# Substitutions in an antibody Fv against Pseudomonas valyl-tRNA synthetase

The target was Pseudomonas valyl-tRNA synthetase, possibly a single domain of it: MKKLLILALAVFSLAANADENMNKCKKISAMAGEAMEARQRGDLLEDAMASVGDQSKFSNAVVMKAYGAPIGLSARLKEKAVVEFRNEAFAECYQAFN

The starting heavy (HC) and light (LC) chains, each numbered sequentially: VH: QVQLQESGPGLVKPSETLSLTCTVSGFSIKLNSWHWVRQAPGKGLEWLGVIRLSGSTYYNTPFTSRLTISVDTSKNQFSLKLSSVTAADTAVYYCARIPWIAEQHWGQGTLVTVSS VL: EIVLTQSPDFQSVTPKEKVTITCRASQSVGFDLHWYQQKPDQSPKLLIKHATSLESGIPSRFSGSGSGTDFTLTINSLEAEDAATYYCQQEDGYSVTFGQGTKLEIK

All structures and binding effects here were computed rather than measured, and may be mistaken.

## LC G30Y + LC D92S

Our model suggested that this pair enhanced recognition of the target, and it became the incumbent. In CDR-L1, LC G30 had only grazed target M64, whereas tyrosine packed against target M49 and M64. In CDR-L3, LC S92 kept little of the aspartate's contact with target G68. Covering the methionines with a ring probably outweighed the contacts lost, though neither substitution was tested alone.

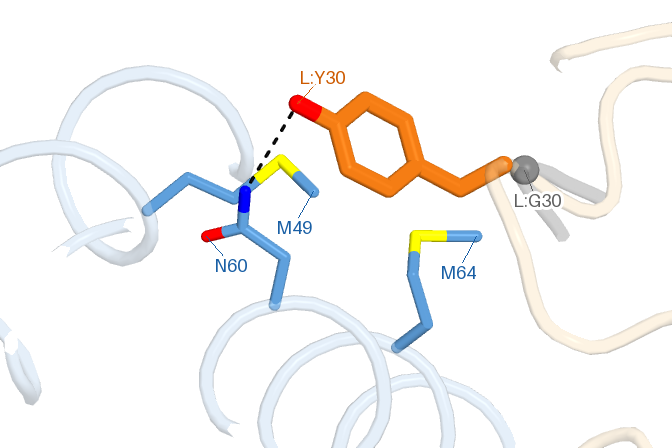
LC G30Y near target M49, N60 and M64, with the old side chain gray, the new one orange and target residues blue. Throughout, dashed lines are the polar contacts of just the one model drawn; a bond that most other predictions lack is treated as absent in the text.

## LC F31Q + LC D32N

When it came to this CDR-L1 pair, predicted binding got far better, and both substitutions were carried forward. Neither old residue had a steady contact in the incumbent. LC Q31 now lay against target M64, and LC N32 hydrogen-bonded to the backbone of target M64 and K65. Unlike a charged aspartate, asparagine can donate hydrogen bonds to backbone carbonyls, which may explain the fit. LC Y30 also gained packing against target L45 and Y67.

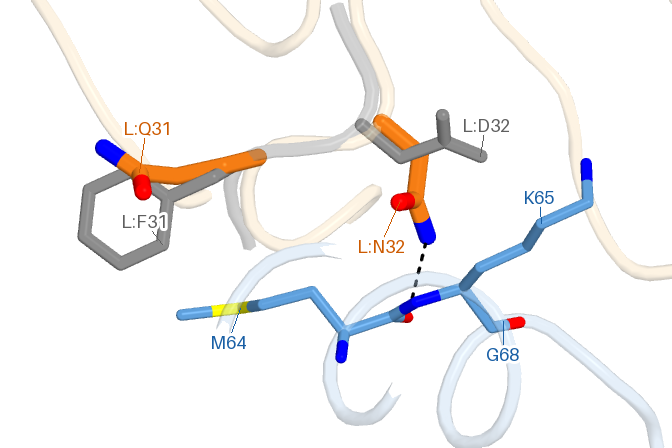
LC F31Q + LC D32N near target M64, K65 and G68, with the old binder superposed on the new pose.

## HC I101N + LC N32S

The predicted consequence was greatly weakened binding, so the incumbent stayed. In CDR-H3, HC N101 still met target F58 but lost the isoleucine's backbone hydrogen bond to target E92, and neighboring HC A102 lost its own. LC S32, perhaps too short, no longer bonded to the target backbone.

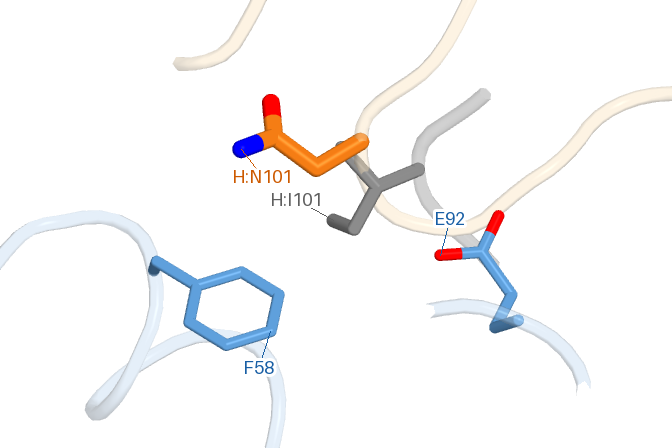
HC I101N beside target F58 and E92.

## HC F27R + LC Y30W

In this variant, the modelled interaction was much weakened, and the pair was dropped. HC R27, in CDR-H1, traded packing against target Q95 for a hydrogen bond. LC W30 kept target L45 and M64 but lost the tyrosine's contacts with target Y67 and G68, suggesting that the larger ring fitted less well.

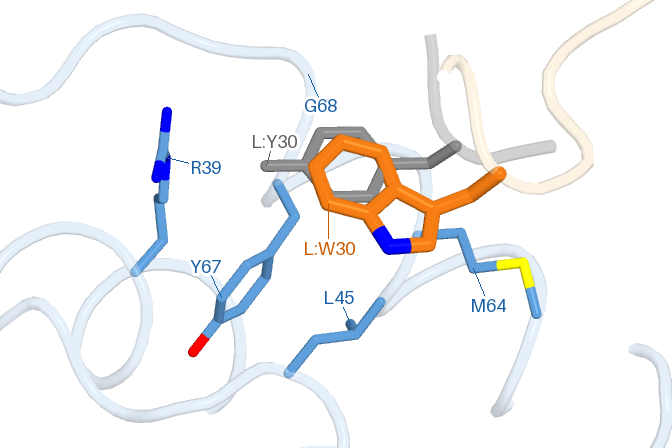
LC Y30W among target R39, L45, M64, Y67 and G68.

## HC L53F + LC N32D

Introduced into the incumbent, this pair was a large setback for predicted binding. HC F53, in CDR-H2, covered target N87 and E88 as leucine had. Restoring LC D32 removed the hydrogen bonds to target M64 and K65. The binder also shifted and lost HC contacts with target E84, E92 and Y94. The missing amide was a plausible cause, but the bulkier phenylalanine could have contributed.

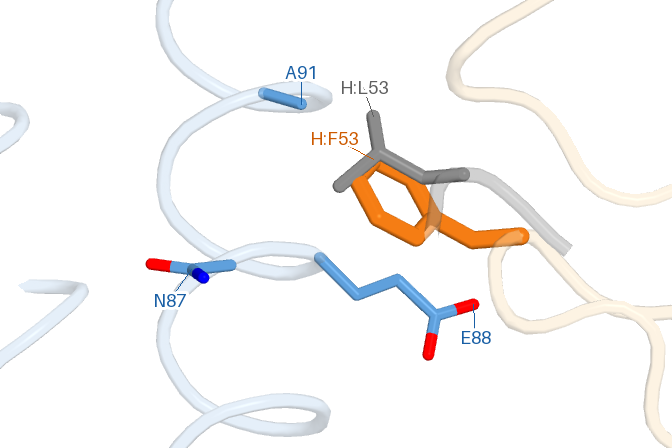
HC L53F beside target N87, E88 and A91.

## HC P99K + LC N32Q

Carrying these substitutions, the binder was expected to attach far less firmly. HC P99, in CDR-H3, had scarcely reached target E92, and lysine formed a salt bridge with it. LC Q32, however, merely rested against target M64, without the backbone hydrogen bonds. Glutamine carries asparagine's amide one carbon farther out, so reach seemed to matter as well as chemistry.

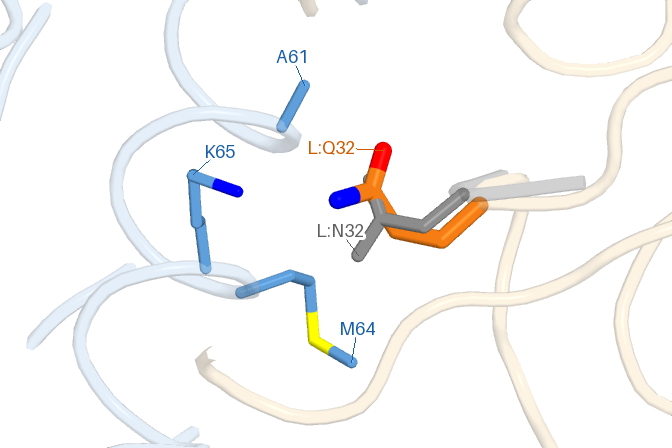
LC N32Q near target A61, M64 and K65, with the old binder superposed on the new pose.

## HC S28I + LC Y30W

Our model suggested that this pair severely hindered recognition. HC position 28 only brushed target Q95 with either residue, although adjacent HC F27 lost its packing there. LC W30 this time kept target L45 and Y67 while losing M64 and G68. Again, tryptophan covered only part of the tyrosine's patch.

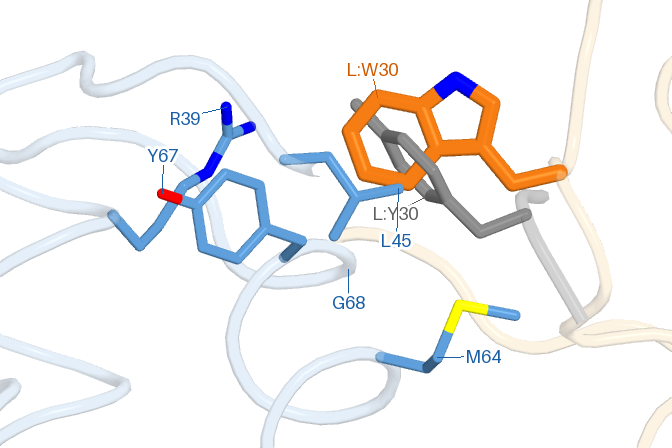
LC Y30W with target R39, L45, M64, Y67 and G68.

## LC Y30L + LC N32D

With these substitutions, computed binding got far worse. LC L30 retained the hydrophobic contacts with target L45 and M64 but not those with Y67 and G68. LC D32 gave up the hydrogen bonds and hardly touched target K65. Together they probably loosened CDR-L1's hold on this helix.

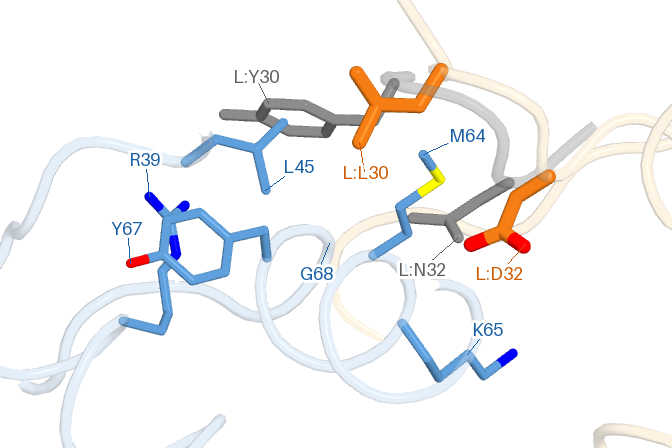
LC Y30L + LC N32D among target R39, L45, M64, K65, Y67 and G68.

## HC W100F + LC E91D

The predicted consequence was strengthened binding, and this variant became the incumbent. HC F100, in CDR-H3, kept the tryptophan's packing against target K65, F85 and A89 and its backbone hydrogen bond to target E92, while exchanging packing on E88 for E92. LC D91, in CDR-L3, preserved the salt bridge to target K65 and added a backbone hydrogen bond to it.

HC I101 also gained packing against target E92, and LC Y30 bonded to the backbone of target Y67, though LC S92 lost a bond to target G68. The smaller side chains may have allowed closer seating with the same chemistry, but their effects were not separated.

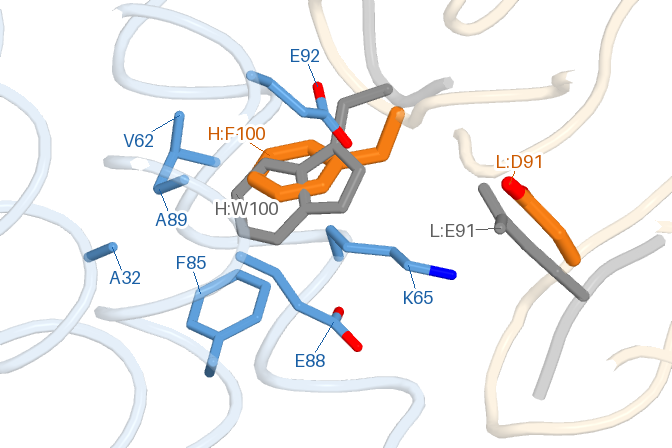
HC W100F + LC E91D among target A32, V62, K65, F85, E88, A89 and E92.

## HC R97E + LC G93R

In this variant, the modelled interaction was weakened, and the incumbent stood. Both CDR3 positions had made only marginal contact. HC E97 now hydrogen-bonded to target Q95, and the LC R93 backbone to that of target G68, while LC Y30 lost its bond to target Y67. These changes, mostly gains, did not readily explain the result.

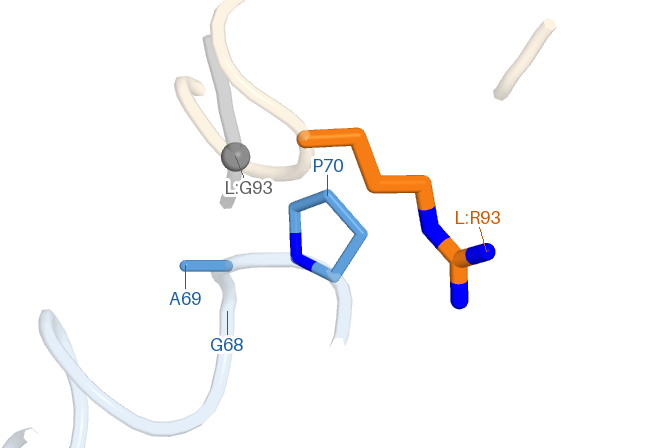
LC G93R beside target G68, A69 and P70.

## HC R52N + HC I101K

Introduced together, these were a roughly neutral change for predicted binding and were not kept. HC N52, in CDR-H2, lost the arginine's salt bridge to target E88. HC K101 retained the contact with target F58, plausibly through its aliphatic stem, and the backbone hydrogen bond to target E92. HC F100 moved its packing from target F85 and A89 to F58 and A61. The salt bridge was apparently either dispensable or compensated.

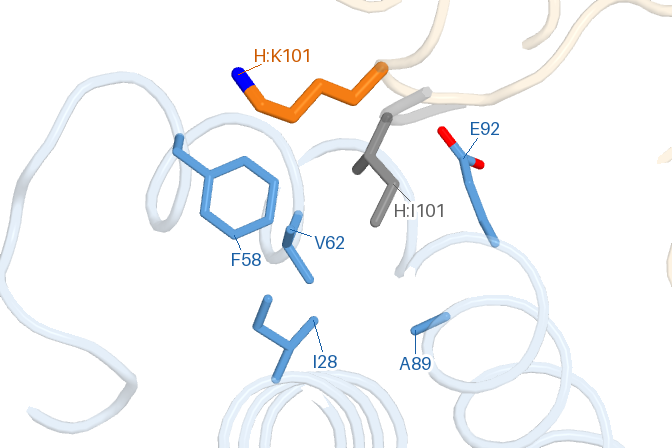
HC I101K among target I28, F58, V62, A89 and E92.

## HC R52H + LC N32E

Carrying this pair, the binder was expected to attach far less firmly. It could not be placed reliably on the target, so its new contacts were unknown. Histidine is a poor stand-in for arginine opposite target E88, and glutamate lacks the amide that suited the backbone of target M64 and K65, but either explanation remained conjecture.

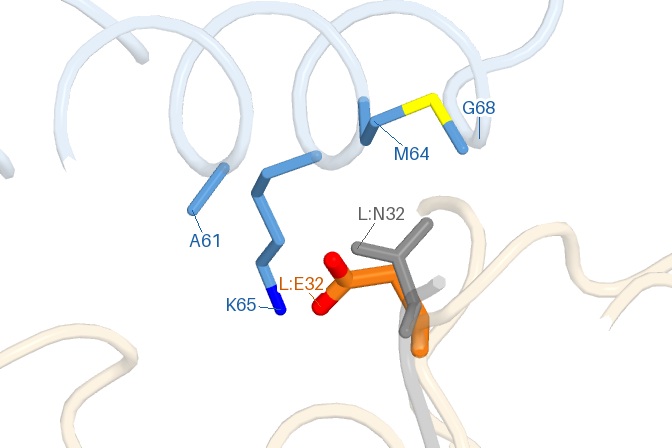
LC N32E with target A61, M64, K65 and G68.

## HC L31Y + LC D91L

Our model suggested that these substitutions hindered recognition. HC L31, in CDR-H1, had packed against target Y94 and Q95, whereas tyrosine only skimmed target A91 and Q95. LC L91 kept the backbone hydrogen bond to target K65 but, being uncharged, lost the salt bridge. Either loss could have been responsible.

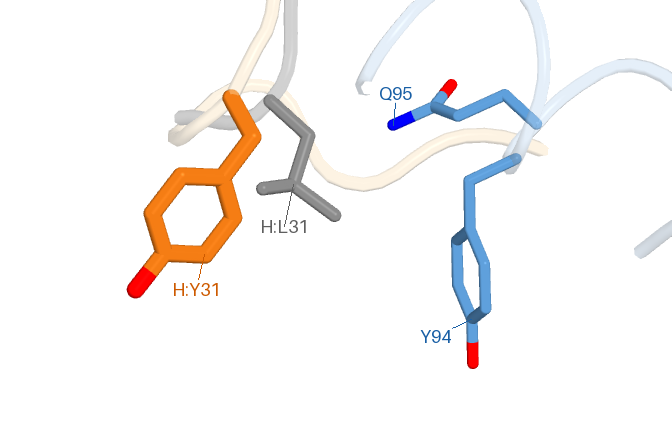
HC L31Y beside target Y94 and Q95.

## HC S54I + HC F100G

As for this pair, predicted binding got much worse. HC I54, in CDR-H2, sat against target E84 as serine had. HC G100 kept only a faint contact with target K65, losing target F85, A89 and E92. Removing the ring probably left a gap in the interface and made CDR-H3 more flexible.

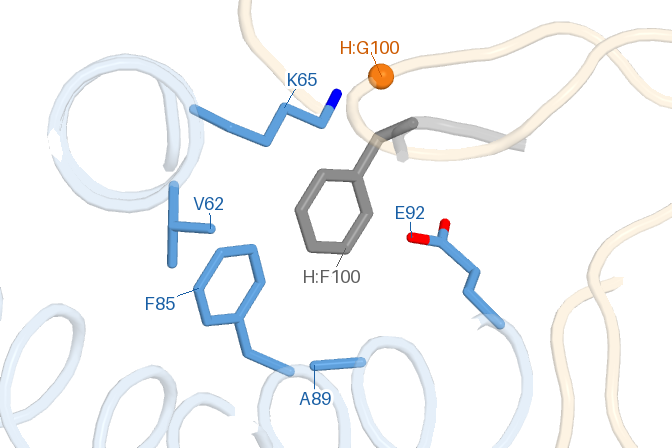
HC F100G among target V62, K65, F85, A89 and E92.

## HC S28G + HC L31I

The computed consequence was essentially preserved binding, and the incumbent remained. HC position 28 stayed at the fringe of target Q95, and HC I31 covered target Y94 and Q95 like leucine, as suits a similar hydrophobic side chain. HC N32 lost its hydrogen bond to target Q95 without evident net cost.

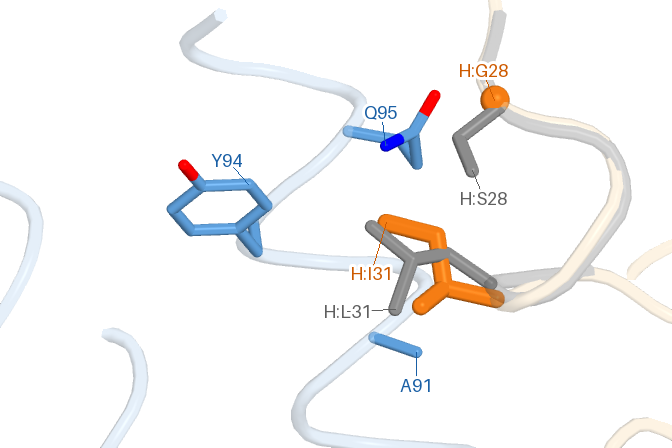
HC S28G + HC L31I near target A91, Y94 and Q95.

## HC S56M + LC D91G

In this variant, the predicted interaction was greatly weakened. HC position 56, in CDR-H2, stayed peripheral near target E84. LC G91 lost the salt bridge and backbone hydrogen bond to target K65, and contacts with target Y67, E92 and Y94 fell away elsewhere. The drop exceeded that in the LC D91L variant, consistent with a more complete release of target K65, although the partner substitutions differed.

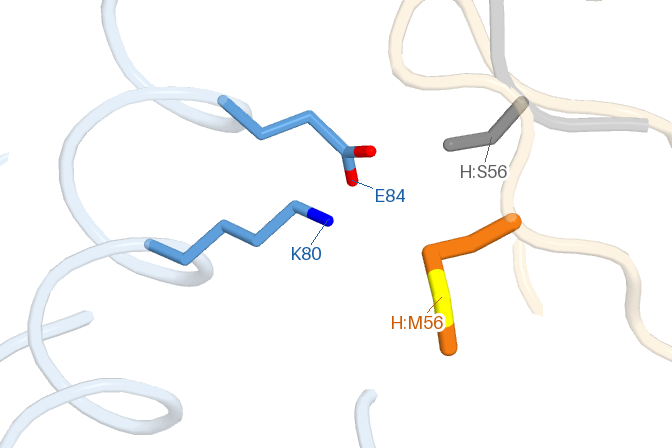
HC S56M near target K80 and E84.

## The final design and what the target wants

The best design combined LC G30Y + LC F31Q + LC D32N + LC E91D + LC D92S + HC W100F. It was predicted to bind far better than the start, with a confidently modelled interface.

Final sequences: VH: QVQLQESGPGLVKPSETLSLTCTVSGFSIKLNSWHWVRQAPGKGLEWLGVIRLSGSTYYNTPFTSRLTISVDTSKNQFSLKLSSVTAADTAVYYCARIPFIAEQHWGQGTLVTVSS VL: EIVLTQSPDFQSVTPKEKVTITCRASQSVYQNLHWYQQKPDQSPKLLIKHATSLESGIPSRFSGSGSGTDFTLTINSLEAEDAATYYCQQDSGYSVTFGQGTKLEIK

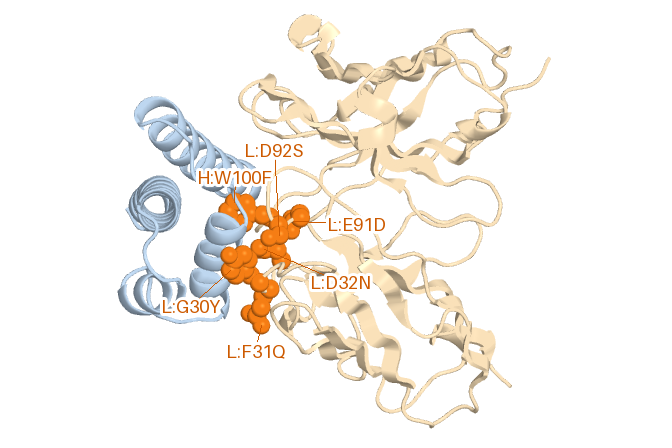
The whole final complex, with the target pale blue, the binder pale orange and side chains that differ from the start as orange spheres.

The predictions favored a light chain fitted to target M64 through G68: tyrosine at LC 30 to span the patch from target L45 to G68, glutamine at LC 31 against target M64, asparagine at LC 32 to bond to the backbone, and aspartate at LC 91 to pair with target K65. On the heavy chain they favored phenylalanine at HC 100 against target F85 and A89, a CDR-H3 backbone bonded to target E92, and leucine or isoleucine at HC 31 against target Y94 and Q95.

They disfavored variants with an acid, serine or glutamine at LC 32, tryptophan or leucine at LC 30, no acid at LC 91, or glycine at HC 100. New salt bridges elsewhere did not rescue such losses. Because substitutions always came in pairs, these preferences remained inferences, best supported at LC 32.